Engineer: The target is a DUF2262 domain-containing protein from Micromonosporaceae.

Target sequence: MTVVTVEGLPPFEVIDAPQGIRCWGTDAPAVCWASERDVRVYVVREGGEPDFPEGIDLGLIRGVVQNLDGYVHAALAYLRAELLADPGFFGLGMDDAAAYGALELHDLPLAEPELTFRTGDEWDLRFAEGGMPICDPYGIIVTFDRDRPVRVEDLSEAEGA

Starting minibinder: SNPYASWTRKELREERGILVQAHIILKAELEENKGDEEASKEIRYLMGIVGERYAQVKELLAQ

Backbone model:
């Protein structure tokens, strides 16, 4: 079993992934919603390269895990602003958007954060569970440029594609 | 029956994450192959399989 040691994190293990993707994963202890929990962390490499990416920013990964509560807070704040600005993108009517906008951030119906890192400065915080239509079935991603949320990714199925 | 029925919750969580990565990549491939009807058909077929597997994993994790 191939294991990659990262200072300050549990070892990453190679995960069998489809389409020739190399994926490494670990469960890292972190704090979010004022609770200690294990959070799934992925590193992904495209293009058939077999080795753990040398250009990956390990300091970024550690920093995000060490302050996950702060990044979750930022992601929730970003999502609330976006759903109020464009409810239709989230599958919401105006009344539903107003109701979500009135919630405290940590009461938004979003849960099960997972992290995905690649080479470069952008990384994904995915809420694997969510109560808004856009979250069905894959949850919802907030993409960060280092410490700044920059977009929401719509993971919902394309109609019949 | 659910093909993941014997999987541990850890294995199911790993698979859930991998299926999302597959979905993201297939969605990007579909866009790259817009206009190529045969390639698009194959990609959409694979996306359907990924979606079905994801639903199966999610069903068990909800228990």
């Amino acid at each position: 079993m191939t294991v990659v040691t990262v200072e300050g994190l549990p070892p990453f293990e190679v995960i069998d992934a489809p389409q020739g993707i190399r994926c490494w994963g670990t469960d890292a202890p972190a704090v979010c919603w004022a609770s200690e929990r294990d959070v799934r962390v992925y590193v992904v490499r495209e293009g058939g390269e077999p080795d753990f990416p040398e250009g990956i920013d390990l300091g970024l990964i550690r920093g995000v895990v060490q302050n996950l509560d702060g990044y979750v807070h930022a992601a929730l704040a970003y999502l609330r602003a976006e759903l109020l600005a464009d409810p239709g993108f989230f599958g919401l009517g105006m009344d539903d958007a107003a109701a979500y906008g009135a919630l405290e951030l940590h009461d938004l119906p979003l849960a099960e954060p997972e992290l995905t890192f690649r080479t470069g400065d952008e990384w994904d915080l995915r809420f694997a569970e969510g109560g808004m239509p856009i979250c069905d079935p894959y949850g919802i991603i907030v993409t960060f440029d280092r410490d700044r949320p920059v977009r929401v990714e719509d993971l919902s199925e394309a109609e019949g594609a | 029956s659910n093909p993941y029925a014997s999987w541990t919750r850890k294995e199911l969580r790993e698979e859930r994450g991998i299926l999302v990565q597959a979905h993201i990549i297939l969605k990007a491939e579909l866009e790259e192959n817009k206009g190529d009807e045969e390639a698009s058909k194959e990609i959409r077929y694979l996306m359907g399989i990924v979606g079905e597997r994801y639903a199966q994993v999610k069903e068990l994790l909800a228990q």

Analyst: Every structure and outcome here is a computed prediction, not a measurement.

Engineer: The first round is Y54→H in the binder. What is the consequence for binding?

Analyst: Predicted binding is essentially unaltered, so the starting design stays. On helix 2, tyrosine packs against the target's P137 and Y138 and hydrogen-bonds to its R126. Histidine keeps the packing without the bond, which suggests that bond is dispensable.

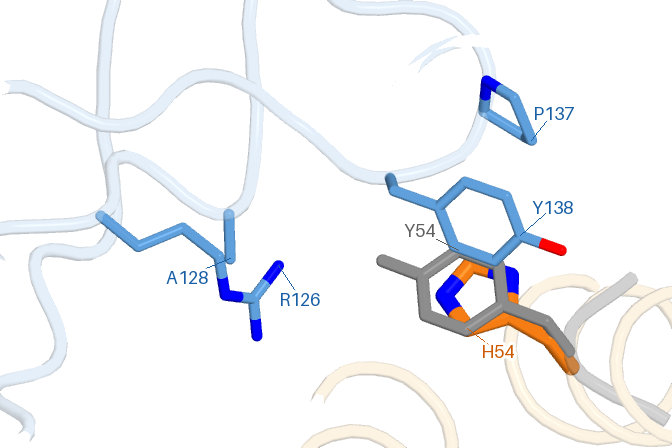
Y54→H, with the old side chain in gray, the new one in orange, and target residues R126, A128, P137 and Y138 in blue. The close-ups each come from a single predicted structure, whose polar contacts are dashed; the description keeps to bonds found in a majority of the models.

Engineer: Does A22→W lose or gain affinity?

Analyst: It gains predicted affinity and is carried forward. Alanine on helix 1 only grazes the target's P18, whereas tryptophan lies against both A17 and P18. The broad ring probably covers nonpolar loop surface that a methyl group cannot reach.

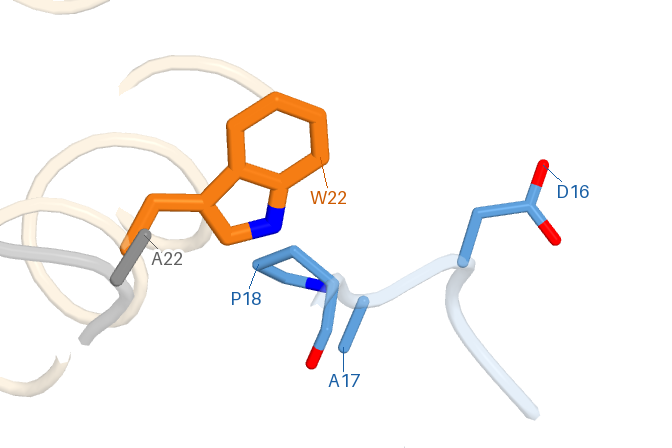
A22→W beside target residues D16, A17 and P18.

Engineer: Does I24→L make the binder stick better than the best design so far?

Analyst: No, modelled binding stays roughly where it was, and I24 remains. Both side chains rest against the target's L155, so this helix 1 site seems to accept either hydrophobic shape.

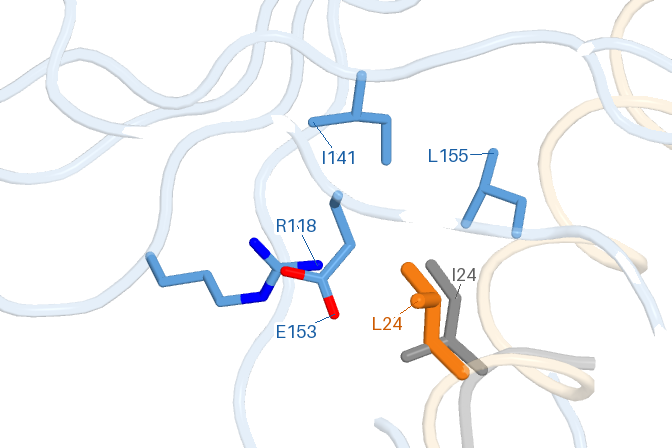
I24→L near target residues R118, I141, E153 and L155.

Engineer: Is R16→S + K58→G a poorer binder?

Analyst: Yes, it is predicted to be poorer, and it is dropped. On helix 1, R16 forms salt bridges with the target's E112 and E114, which serine trades for a hydrogen bond to target R126. On helix 2, glycine loses K58's hydrogen bond to the backbone of target P137. The binder also docks differently, and this round cannot separate the two substitutions.

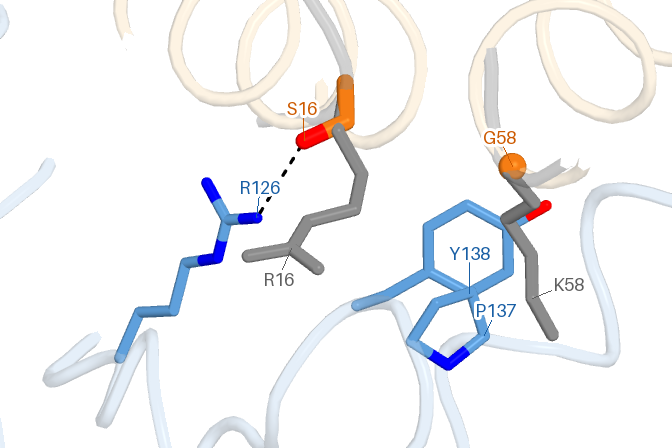
R16→S + K58→G near target R126, P137 and Y138, with the old binder laid onto the new pose.

Engineer: What does G17→Y do to binding?

Analyst: It enhances predicted binding and joins W22 in the best design so far. Glycine on helix 1 hardly reaches the target. Tyrosine fits against the target's strand residues C23, Y42 and V44 and hydrogen-bonds to T116, apparently filling vacant space. Nearby, binder K10 gains a salt bridge to target E13, and binder E14 shifts its packing from target R40 to I15.

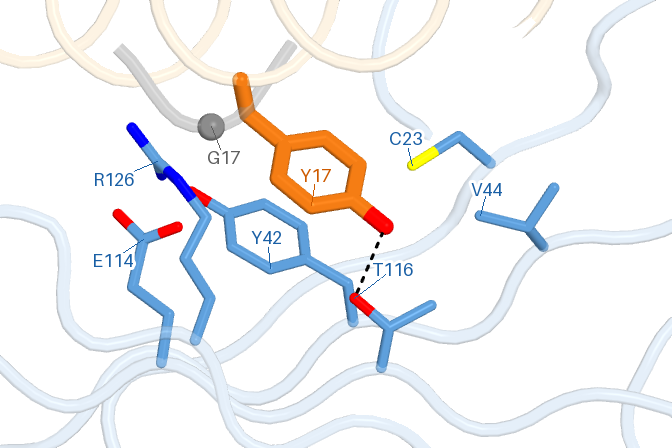
G17→Y among target residues C23, Y42, V44 and T116.

Engineer: Does E14→V + M47→S gain or lose affinity?

Analyst: It gains affinity in the predictions, and both substitutions are kept. Valine on helix 1 preserves the contact with target I15 while removing a negative charge close to target E13, which may relieve repulsion. On helix 2, methionine only brushes target Y138, and serine makes no lasting contact. Elsewhere, binder Q21 and I25 settle against target P18 and binder R44 against target A161, while packing on target C23 is lost. Neither substitution can take the credit alone.

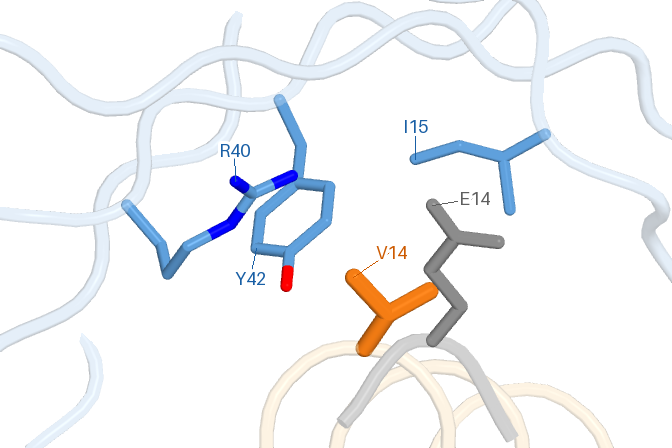
E14→V beside target residues I15, R40 and Y42.

Engineer: Does Y17→F improve the binder's hold?

Analyst: No, expected binding is about the same, so Y17 stays. Phenylalanine cannot hydrogen-bond to target T116, but it packs against that residue, Y42 and V44. The ring appears to matter more than the hydroxyl.

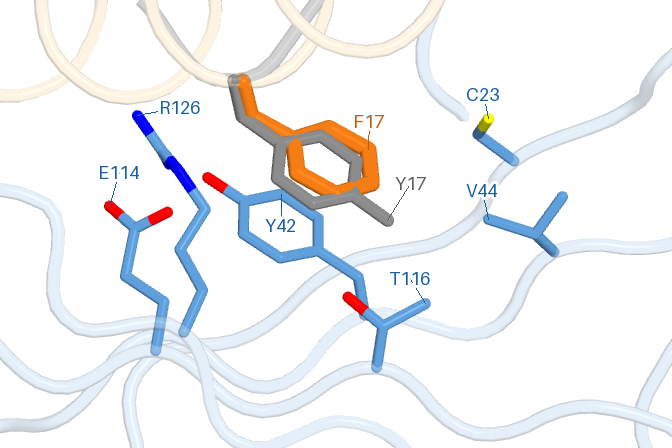
Y17→F among target residues Y42, V44 and T116.

Engineer: Is K10→E + V14→F poorer than the best design so far?

Analyst: Yes, far poorer by prediction, and it is discarded. At position 10 on helix 1, a salt bridge to target E13 becomes a pairing of like charges. Phenylalanine keeps the contact with target I15 and adds R40 and Y42, while binder R16 loses its bridge to target E112. Charge reversal is a plausible cause, though the bulkier ring may contribute.

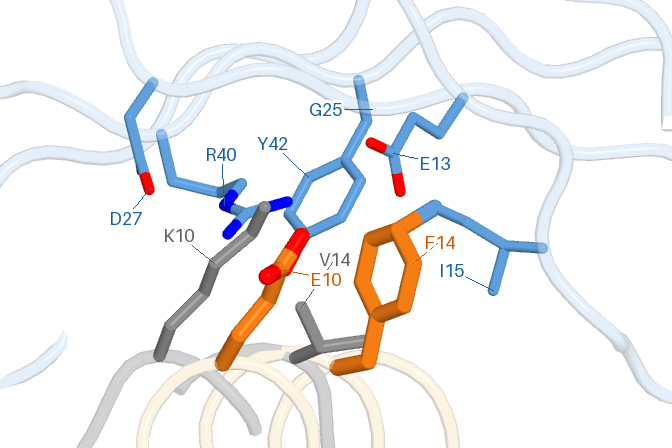
K10→E + V14→F near target residues E13, I15, R40 and Y42.

Engineer: Summarise the effect of Y17→L + L30→Y.

Analyst: Computed binding is greatly reduced, so neither is kept. Leucine still meets target Y42 but loses the hydrogen bond to T116. Further along helix 1, Y30 gains packing against target A158 and E159 and bonds to the latter's backbone. Other contacts disappear, including binder R16's bridge to target E112. Leucine may be a poor stand-in for an aromatic ring, but Y30 could also be disturbing the fit.

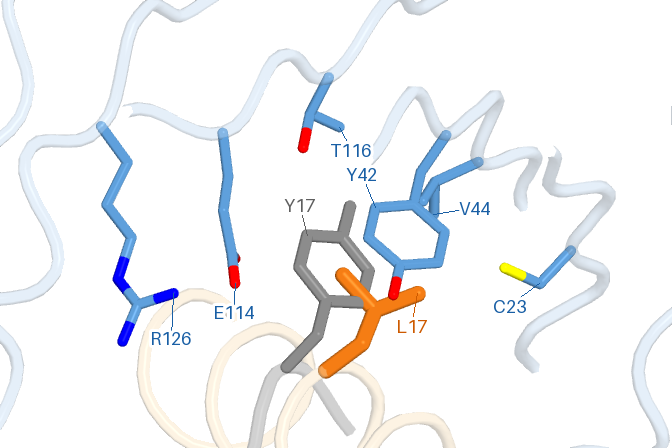
Y17→L among target residues Y42, V44 and T116.

Engineer: Which way does affinity move with V20→E + I24→Y?

Analyst: The design loses predicted affinity and is set aside. Binder V20, on helix 1, sits against target R126 and Y138. Glutamate keeps those contacts and reaches L155, but forms no salt bridge with the arginine. Tyrosine at 24 only skims target E153 and L155, giving up isoleucine's packing. Partly burying a charge and loosening a hydrophobic contact could each be costly.

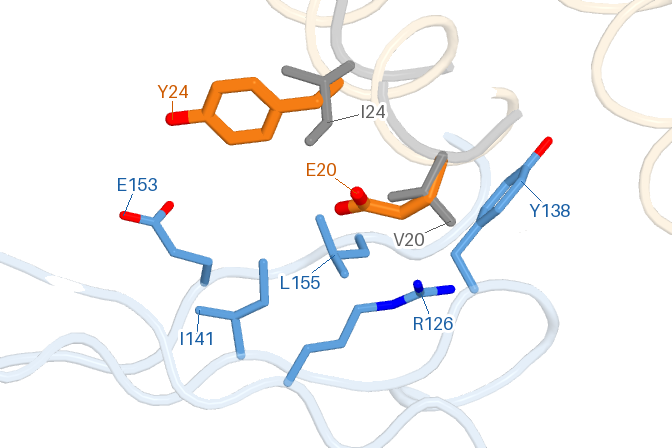
V20→E + I24→Y near target residues R126, Y138, E153 and L155.

Engineer: Does V14→S + H23→L make it stick better?

Analyst: No, it makes modelled binding much worse, and the pair is dropped. Serine still touches target I15 and adds a hydrogen bond to R40. Leucine at 23, on helix 1, stays against target Y138 but cannot reproduce histidine's hydrogen bond to the backbone of L155. That bond may be an important anchor, although its loss is not separated from the change at 14.

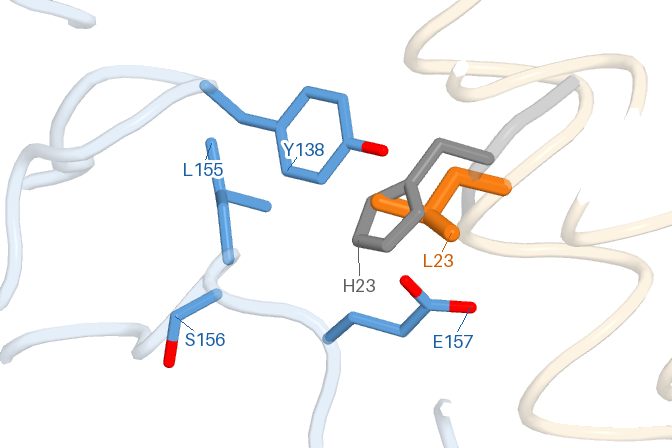
H23→L beside target residues Y138, L155, S156 and E157.

Engineer: Is R16→L on its own a poorer binder?

Analyst: Yes, it is expected to bind more weakly, so R16 stays. The salt bridges to target E112 and E114 vanish, and leucine finds no stable partner. This single substitution suggests that reaching the acidic pair is worth having arginine close to the target's positive R126.

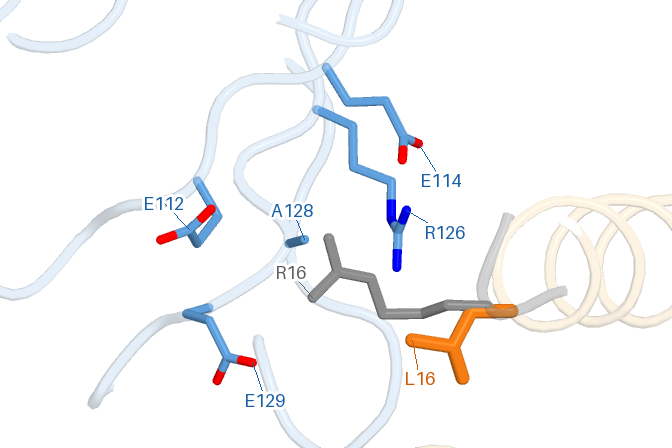
R16→L near target residues E112, E114, R126 and E129.

Engineer: What is the consequence of Y54→H, now made on the best design so far?

Analyst: Predicted binding is again about unaltered, and Y54 remains. Histidine retains the packing against target P137 and Y138 without the bond to R126. Binder K58 also loses a salt bridge it now makes with target E129, at no evident cost.

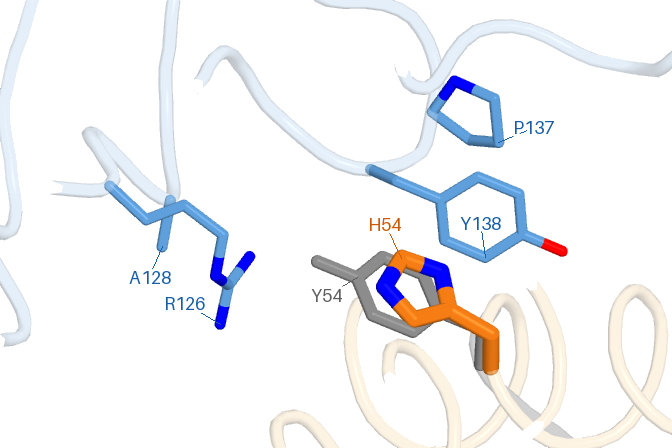
Y54→H beside target residues R126, P137 and Y138.

Engineer: Does Y17→F + E29→L lose or gain affinity?

Analyst: Neither, according to the predictions, so the pair is not adopted. Phenylalanine again lies against target Y42, V44 and T116. Position 29 on helix 1 has no persistent contact with the target as either glutamate or leucine.

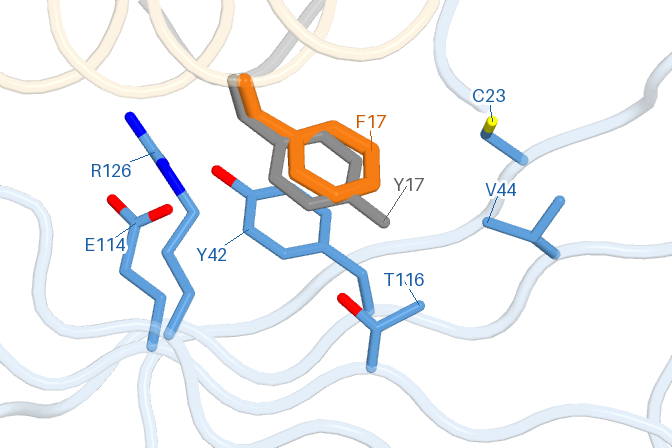
Y17→F near target residues C23, Y42, V44 and T116.

Engineer: Does K10→R tighten binding?

Analyst: No, computed binding stays roughly level, and K10 is retained. Arginine keeps the salt bridge to target E13 and adds one to D27, but remains close to the target's positive R40. Binder R44 also loses contact with target A161. An extra salt bridge need not bring a net gain.

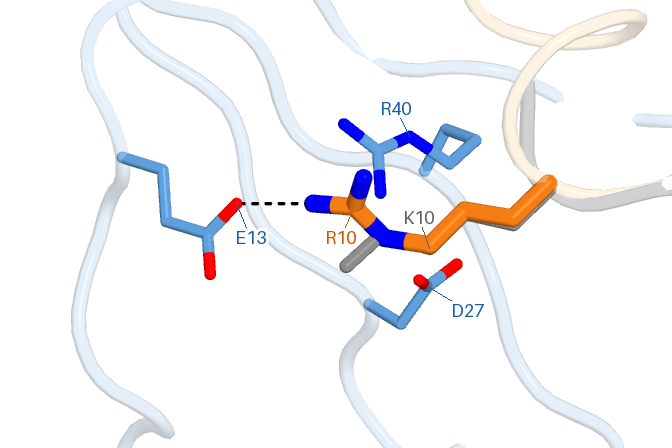
K10→R near target residues E13, D27 and R40.

Engineer: Is R13→S + R16→Y a poorer binder?

Analyst: Yes, a far poorer one in the predictions, and it is discarded. Binder R13, on helix 1, only brushes target Y42 and E114, and serine has no steady partner. Tyrosine at 16 gives up the bridges to target E112 and E114 for glancing contact with R126 and E129. That agrees with the other replacements of R16, but the contacts do not explain why this drop is larger.

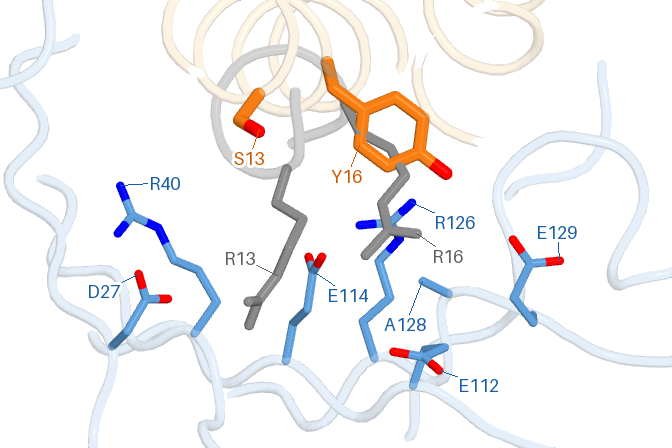
R13→S + R16→Y near target residues R40, E112, E114, R126 and E129.

Engineer: Summarise what Y17→G + K58→I does to binding.

Analyst: It reduces predicted binding, and neither substitution is kept. Glycine surrenders the packing against target Y42 and the bond to T116, while isoleucine loses the salt bridge to target E129. The binder shifts, and its K10 no longer pairs with target E13. Losing the ring probably contributes, given its earlier benefit, but the part played by position 58 is unresolved.

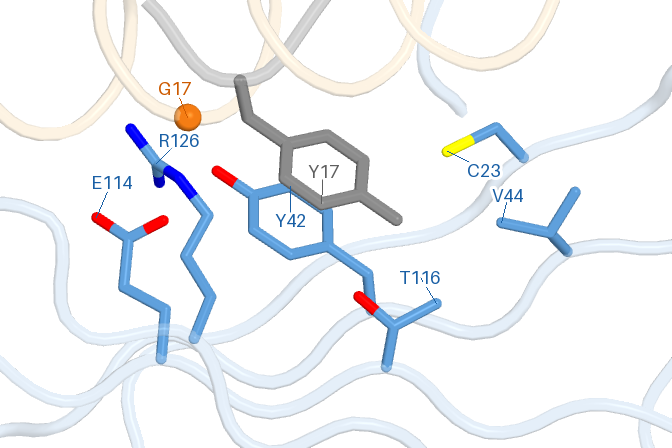
Y17→G among target residues Y42, E114, T116 and R126.

Engineer: Which design is best overall?

Analyst: The one carrying E14→V + G17→Y + A22→W + M47→S. It is predicted to bind far better than the starting design, and its interface is modelled with confidence.

Final sequence: SNPYASWTRKELRVERYILVQWHIILKAELEENKGDEEASKEIRYLSGIVGERYAQVKELLAQ

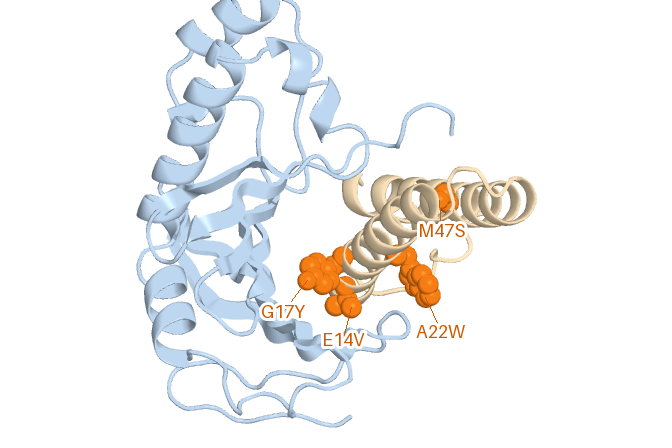
The final complex, with the target in pale blue, the binder in pale orange, and side chains that differ from the start as orange spheres.

Engineer: What does this target want from a binder?

Analyst: The predictions favor an interface carried mainly by helix 1. The clearest evidence is for an aromatic ring at 17, either tyrosine or phenylalanine, against target Y42 and T116; tryptophan at 22 against target P18; and arginine at 16 reaching target E112 and E114.

Paired substitutions give more tentative support to a positive side chain at 10 near target E13, valine at 14 against target I15, and histidine at 23 bonding to the backbone of target L155. They also point to aliphatic side chains at 20, against target R126 and Y138, and at 24, against target L155. On helix 2, tyrosine and histidine at 54 serve about equally against target P137 and Y138.

The predictions argue against removing the charge at 16 or the ring at 17. Glutamate at 10 or 20, phenylalanine or serine at 14, leucine at 23 and tyrosine at 24 also deserve caution, though each appears only within a pair. Several weaker designs gain new contacts, so the predictions favor filling open space while keeping the established anchors in place.